Engineer: Which surface of the target does the binder cover?

Analyst: A helical stretch, rich in aspartates, of heat shock factor-binding protein 1 from Osteoglossocephalai. Every structure and outcome here is computed, not measured.

Engineer: The target sequence is MAGSKSKAANDLTAVMETAMQTLQSKFQNLSDQIIAKLDEMGTRIDDLENNVADLMTQAGMEDKNKTKQVYLILVFALKLGRVHDQVLS

The binder, a nanobody numbered sequentially along its chain, starts as EVQLVESGGGLVQAGGSLRLSCAASGSNLSISRNRWYRQAPGKQRELVASISSRGITIYVDSVKGRFTISRDNAENTLYLQMNSLKPEDTAVYYCWDYVYGNPPREYWGQGTQVTVSS

The two are predicted to dock like this:
Amino acid sequence: MAGSKSKAANDLTAVMETAMQTLQSKFQNLSDQIIAKLDEMGTRIDDLENNVADLMTQAGMEDKNKTKQVYLILVFALKLGRVHDQVLS
Amino acid sequence: EVQLVESGGGLVQAGGSLRLSCAASGSNLSISRNRWYRQAPGKQRELVASISSRGITIYVDSVKGRFTISRDNAENTLYLQMNSLKPEDTAVYYCWDYVYGNPPREYWGQGTQVTVSS
Repeated sequence: MAGSKSKAANDLTAVMETAMQTLQSKFQNLSDQIIAKLDEMGTRIDDLENNVADLMTQAGMEDKNKTKQVYLILVFALKLGRVHDQVLS
Repeated sequence: EVQLVESGGGLVQAGGSLRLSCAASGSNLSISRNRWYRQAPGKQRELVASISSRGITIYVDSVKGRFTISRDNAENTLYLQMNSLKPEDTAVYYCWDYVYGNPPREYWGQGTQVTVSS
């Protein structure tokens, strides 16, 4: 024997379930958008790393040890910038 | 000239699996960043998965644990293994290749249809 209280309780449960599903969907969509933005930033950092390597080649580095040292320093600086960008975004 | 050809799409029931392939010519995927994108009818194209030149993989949360991106350098082919498919995965799936340079260039495949029936 279902009374008005049982029907009202079932109606409330259905509303709550729909709201929870909607919230979960919105969070997943936001999470997916954030991940896509982070991957875009990864692409920009990869571009910078390749551009630095090209600039070192264009500078005509004659000493292999100096060239390796400058490259390592620049790669390190770019990696610090990558961490900085992740914090600021 | 860079060309990307997707294959492996089709119709599958919910809970099923498909493996997408993207054969590349004119570029070397082993030194590229590659992505799979998808576009459902009436929606914007969205990222699904990404793999870096160093092999680091990234997945959107909606597919994480169900999809796996991989690359076969010897065959110059990008893959997407799709397991536990849901009707929400129904879309045209696009292969994407990013060729570093000055300027860098991005290339898109024609897309392959994936349809998941309930």

Is it correct to say that Y59E is predicted to outperform this starting design?

Analyst: Correct, and it becomes the running best. Binder position 59, in CDR2, only grazes target Ile35 as either tyrosine or glutamate. Neighbouring Val60 gains packing against Ile35, so the benefit may be indirect.

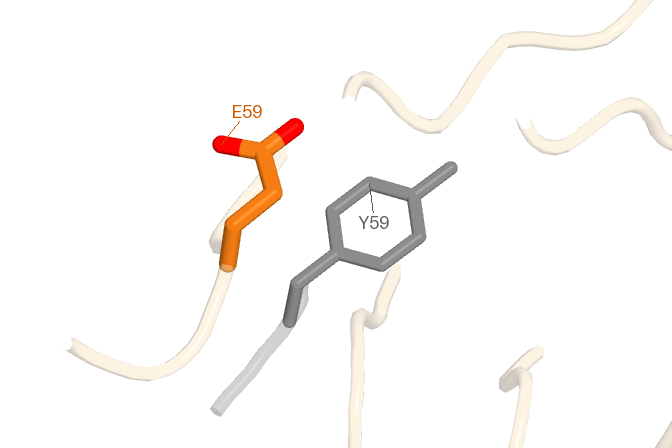
Y59E, with no target residue near enough to draw; close-ups show old side chains in gray, new ones in orange and target residues in blue. In every panel, a dashed line is a polar contact in that particular model; the description keeps to bonds found in a majority of the models.

Engineer: Would R54Y, I56F, Y100M and P104D together help or hurt?

Analyst: Hurt badly, by prediction, leaving no reliable pose. In the running best, CDR2's Arg54 forms a salt bridge with target Glu49, and Ile56 rests on target Asp85. In CDR3, Tyr100 hydrogen-bonds to target Asp46 and lies against Asp46, Asp47 and Asn50, while Pro104 brushes Asp47. Trading a positive charge for a negative one may be costly against this acidic surface, but no edit is isolated.

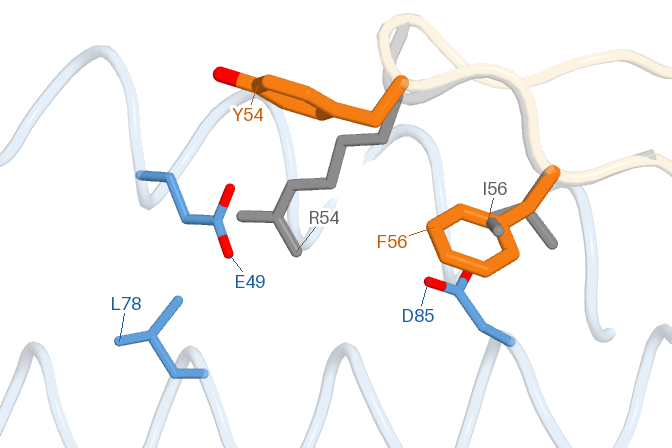
R54Y and I56F laid onto the earlier pose, with target Glu49, Leu78 and Asp85.

Engineer: Does the variant with R54Y, I56S, Y100H and P104A bind less well in the model?

Analyst: Yes, far less well, with no trustworthy placement. The same contacts are at stake, but no acid is added, so that alone cannot explain both results.

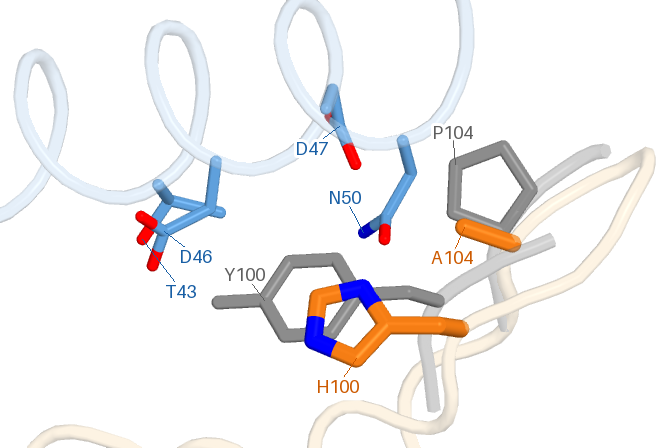
Y100H and P104A laid onto the earlier pose, with target Thr43, Asp46, Asp47 and Asn50.

Engineer: Is R33L with Y98N predicted to outperform the running best?

Analyst: No, it falls far behind and has no convincing pose. CDR1's Arg33 forms salt bridges with target Asp39 and Asp46, lies against Gly42 and hydrogen-bonds to Thr43. CDR3's Tyr98 covers target Thr43 and hydrogen-bonds to Asp47. Leucine has no charge and asparagine has less reach, so either could contribute.

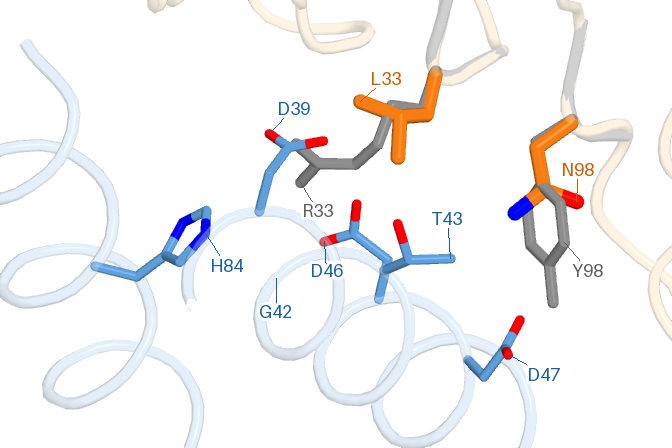
R33L and Y98N laid onto the earlier pose, with target residues including Asp39, Thr43, Asp46 and Asp47.

Engineer: Would R33H with Y100E help or hurt?

Analyst: The prediction is that it hurts greatly, and the pose is uncertain. Histidine is shorter than arginine and mostly neutral, a poor substitute between target Asp39 and Asp46. Glutamate would also bring negative charge to where Tyr100 meets target Asp46 and Asp47. Both explanations are plausible.

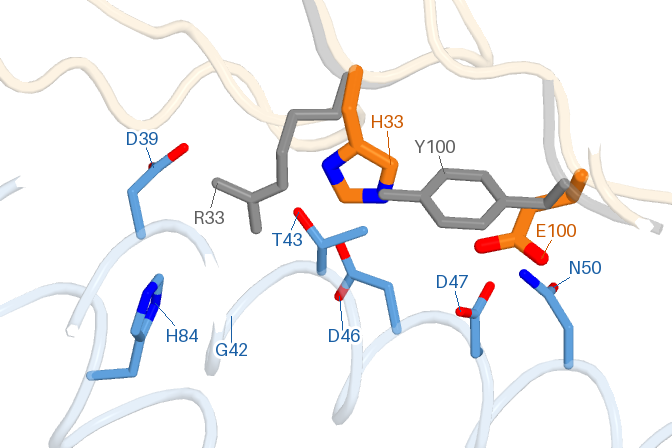
R33H and Y100E laid onto the earlier pose, with target residues including Asp39, Asp46, Asp47 and Asn50.

Engineer: Is the variant with R54K, I56L, Y100F and P104L expected to bind less well?

Analyst: Yes, by a wide margin, with no dependable pose. Most of these edits are conservative, though phenylalanine lacks the hydroxyl for bonding to target Asp46. Replacing the rigid Pro104 could also reshape CDR3. The earlier contacts don't identify the cause.

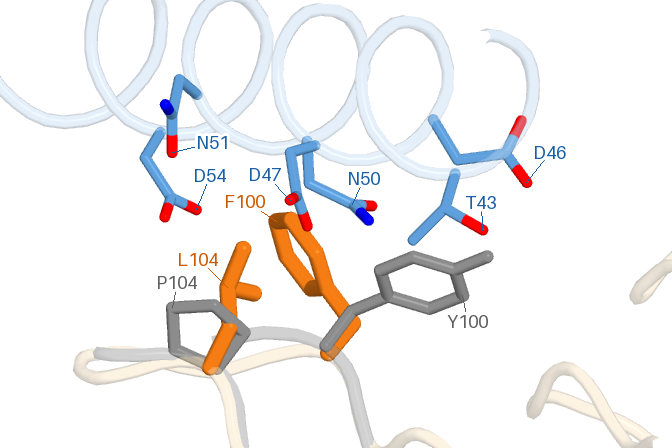
Y100F and P104L laid onto the earlier pose, with target residues including Asp46, Asp47 and Asn50.

Engineer: Does R33A alone outperform the running best?

Analyst: No, it is predicted to do far worse, with no settled pose. This isolates binder Arg33. Alanine cannot pair with target Asp39 and Asp46 or hydrogen-bond to Thr43 through its side chain. I infer that the long, charged arginine anchors the interface, which fits the leucine and histidine variants too.

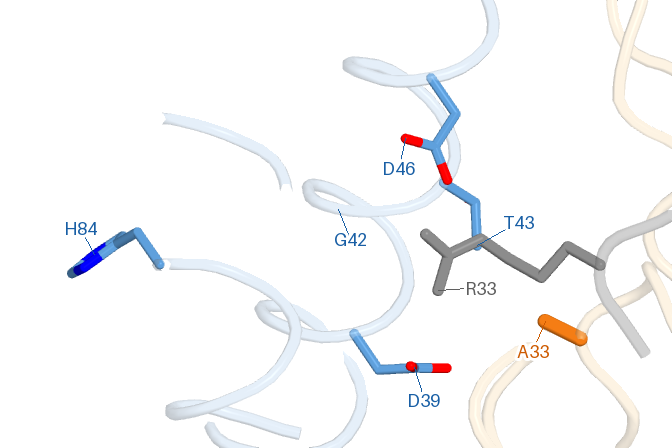
R33A, with target Asp39, Gly42, Thr43, Asp46 and His84.

Engineer: Would Y98V help or hurt?

Analyst: Hurt, in the model. Tyr98 lies against target Thr43 and Asp47 and hydrogen-bonds to the latter, whereas valine keeps no stable contact. Binder Pro104 moves against Asp47 without making up the loss. Position 98 seems to need reach and a hydrogen-bond donor.

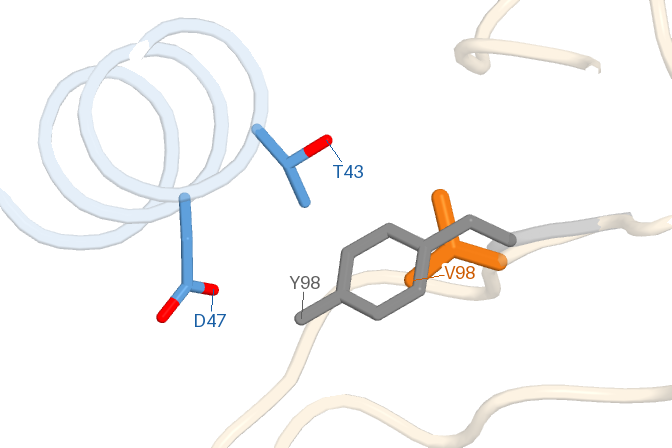
Y98V, with target Thr43 and Asp47.

Engineer: Do E59Y, Y100H, N102G and P104S together weaken predicted binding?

Analyst: Yes, and the pose shifts. His100 hydrogen-bonds to target Asp47 instead of Asp46 and still touches Asn50. Binder positions 102 and 104 lose their faint contacts with target Asp54 and Asp47, while Tyr59 still skims Ile35. Binder Arg105 gains a salt bridge to Asp47, but framework Glu46 approaches the like-charged target Asp32, and Asp61 loses its packing on target Ser31. Undoing Y59E may account for some of the decline.

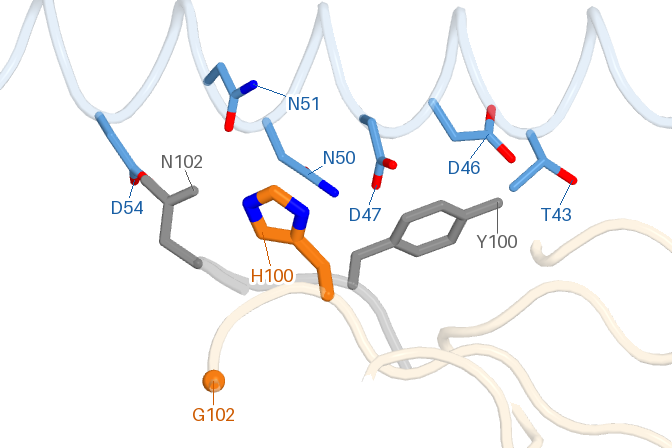
Y100H and N102G, with target residues including Asp46, Asp47, Asn50 and Asp54.

Engineer: Is it correct that Y98R with Y100F is predicted to outperform the running best?

Analyst: Correct, and both edits carry forward. Arg98 still lies on target Thr43 and replaces tyrosine's hydrogen bond to Asp47 with a salt bridge. Phe100 gives up the bond to target Asp46 and rests against Asp47, Asn50 and Asn51. Binder Arg35 loses a hydrogen bond to Thr43. The new charge pairing is an attractive explanation, though the edits aren't separated.

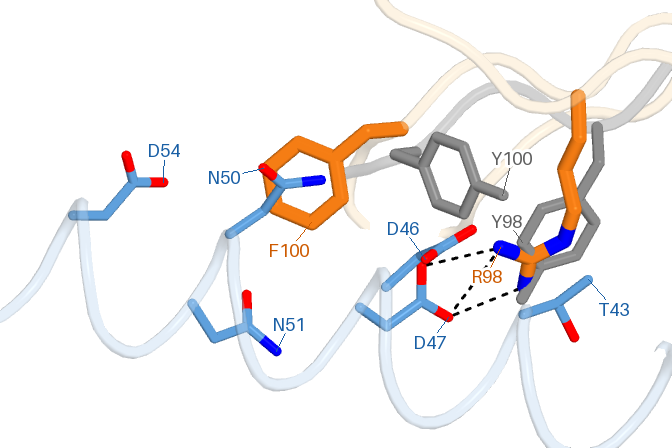
Y100F and Y98R, with target residues including Thr43, Asp47, Asn50 and Asn51.

Engineer: Would R35K with P104H help or hurt?

Analyst: It is predicted to hurt severely, with no credible pose. CDR1's Arg35 forms a salt bridge with target Asp39 and hydrogen-bonds to its backbone. Lysine keeps the charge but has fewer hydrogen-bond donors. Pro104 only brushes target Asp47, though it may shape its loop. This variant can't distinguish the two.

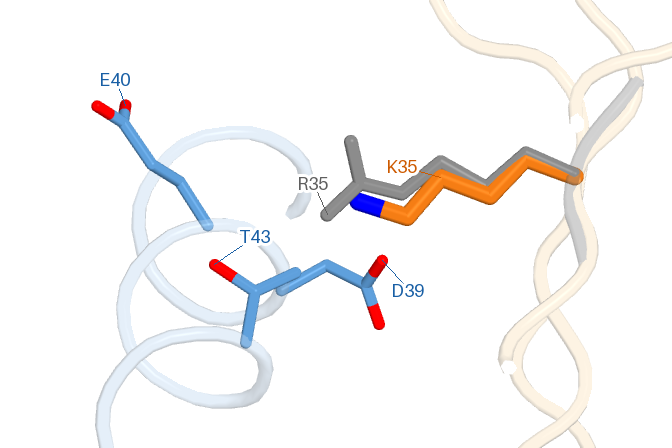
R35K laid onto the earlier pose, with target Asp39, Glu40 and Thr43.

Engineer: Does N28D with P104H bind less well in the model?

Analyst: Yes, much less well, again without a reliable pose. CDR1's Asn28 has no lasting target contact, although an added acid could be repelled at a distance. The shared P104H edit is the stronger suspect.

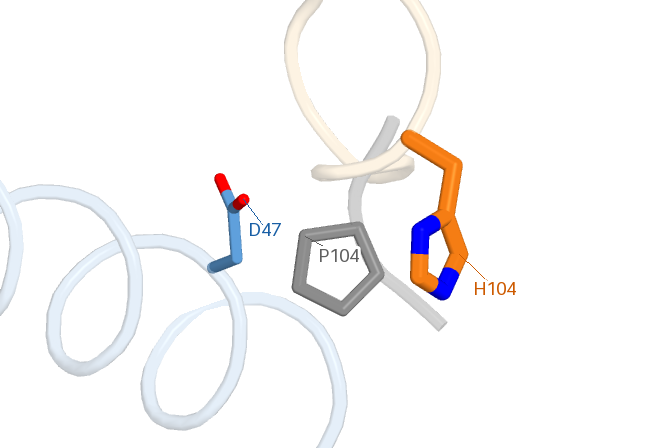
P104H, with target Asp47.

Engineer: Is I31G with E59H predicted to outperform the running best?

Analyst: No, performance is on par, and the running best stays. CDR1 position 31 makes no consistent contact as isoleucine or glycine. His59 skims target Ile35 just as glutamate does, suggesting that position 59 doesn't need a negative charge.

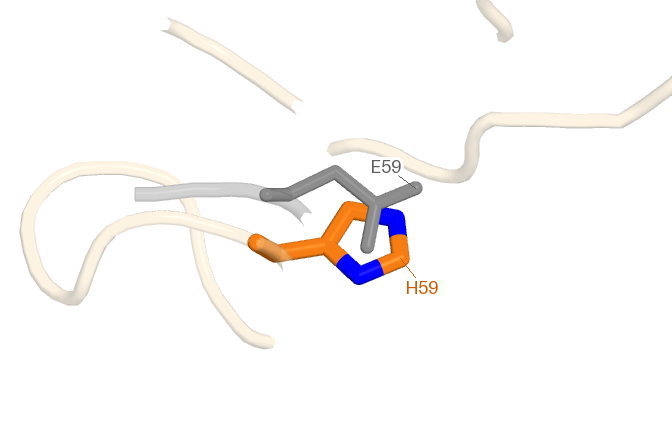
E59H, with no target residue near enough to draw.

Engineer: Would S50A, R54N, F100N and P104I together help or hurt?

Analyst: Hurt heavily, by prediction, and no pose is trustworthy. In CDR2, alanine cannot make Ser50's hydrogen bond to target Asp39, nor asparagine Arg54's salt bridge to Glu49. The ring covering target Asp47, Asn50 and Asn51 goes too, as does binder Pro104. Any of these could contribute.

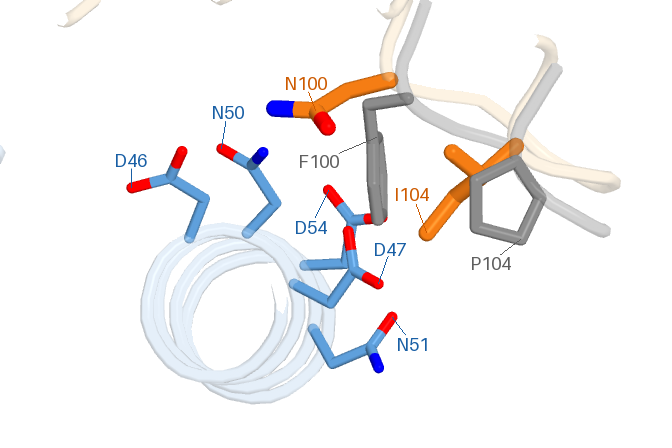
F100N and P104I laid onto the earlier pose, with target residues including Asp47, Asn50 and Asn51.

Engineer: Is the variant with R35K, S52T, R54K and E59H expected to bind less well?

Analyst: No, it is expected to bind better, and it becomes the running best. Lys35 keeps the salt bridge to target Asp39, lies against it and hydrogen-bonds to Thr43, replacing arginine's backbone bond. Binder Arg33 adds a bond to the target's Gly42 backbone and packs against Thr43. Framework Leu47 reaches Asp39, while Phe100 loses Asn51.

In CDR2, position 52 stays clear of the target and His59 still grazes Ile35. Lys54 loses the salt bridge to Glu49, which therefore looks dispensable. A closer fit around Asp39 may explain the gain, but no edit earns the credit alone.

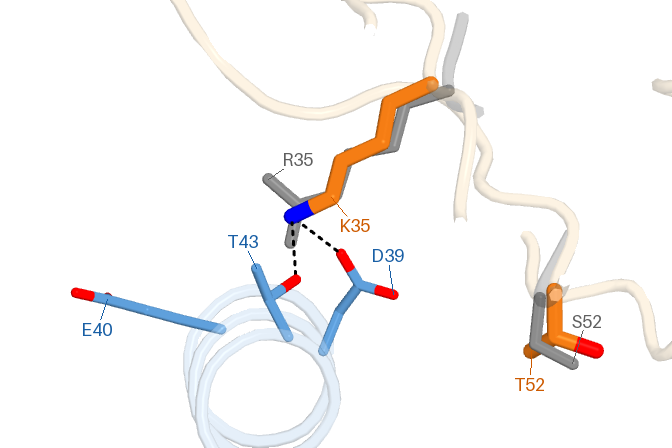
R35K and S52T, with target Asp39, Glu40 and Thr43.

Engineer: Does P104H alone outperform the running best?

Analyst: No, it is predicted to fall far short, with no convincing pose. Pro104 now rests against target Asp47, and this variant isolates its replacement. Every variant replacing it fares worse, although the serine one keeps a shifted pose. I infer that proline holds CDR3 in a suitable shape.

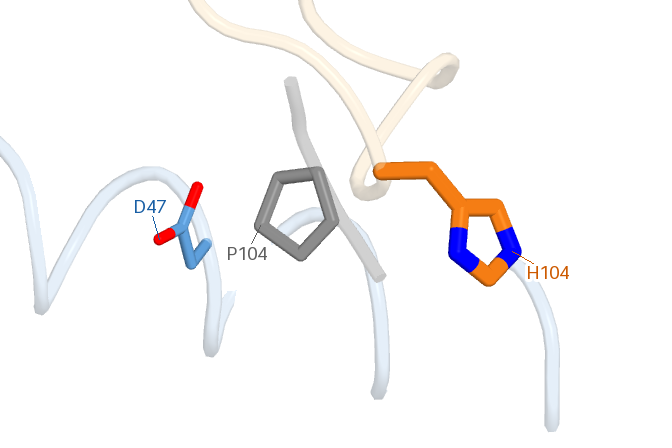
P104H laid onto the earlier pose, with target Asp47.

Engineer: Would K35R with H59Y help or hurt?

Analyst: Hurt, in the model. Arg35 keeps the salt bridge to target Asp39 but exchanges lysine's hydrogen bond to Thr43 for one to the Asp39 backbone. Packing is lost between binder Arg33 and Thr43, Leu47 and Asp39, and Phe100 and Asp46, though Phe100 regains Asn51. Tyr59 only skims target Ile35, yet tyrosine there also accompanies weaker predictions earlier, so either edit may matter.

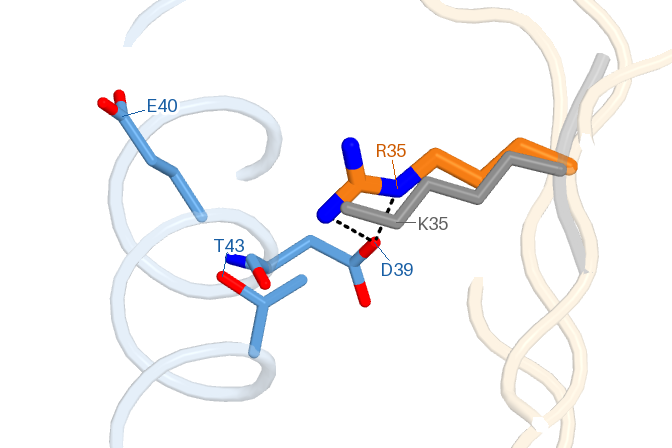
K35R, with target Asp39, Glu40 and Thr43.

Engineer: Which design is best overall?

Analyst: The one carrying R35K, S52T, R54K, Y59H, Y98R and Y100F. It is predicted to bind far better than the start, with moderate confidence in its interface.

Its sequence is EVQLVESGGGLVQAGGSLRLSCAASGSNLSISRNKWYRQAPGKQRELVASITSKGITIHVDSVKGRFTISRDNAENTLYLQMNSLKPEDTAVYYCWDRVFGNPPREYWGQGTQVTVSS

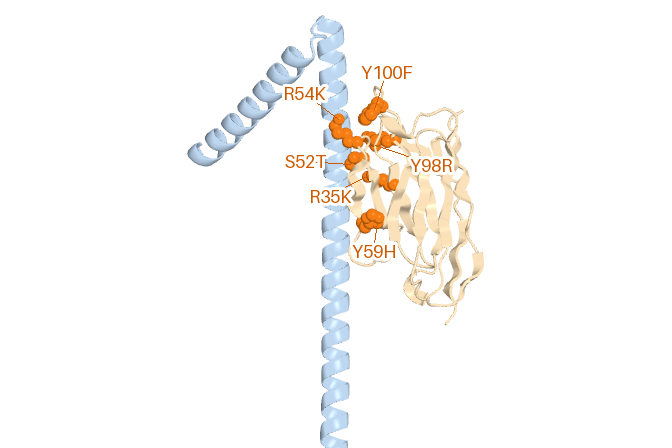
The final complex, with the target pale blue, the binder pale orange and side chains that differ from the start as orange spheres.

Engineer: What does this target want from a binder?

Analyst: The predictions favor long, positive side chains facing its aspartates: Arg33 between target Asp39 and Asp46, Lys35 at Asp39, and Arg98 at Asp47, all also touching Thr43. Arg33 has the clearest support, since the other two arrive alongside further edits. The favored design also has a hydroxyl at binder position 50 for Asp39, an aromatic ring at 100 over Asp46, Asp47 and Asn50, and proline at 104.

Binder Trp96 rests on target Thr43, while framework Leu47, Val60, Asp61 and Ser62 cover the helix from Gln28 to Asp39, though no variant tests them. The predictions argue against shortening or neutralizing Arg33, putting a small side chain at 98 or replacing Pro104, and more tentatively against tyrosine at 59 or acids facing the aspartates.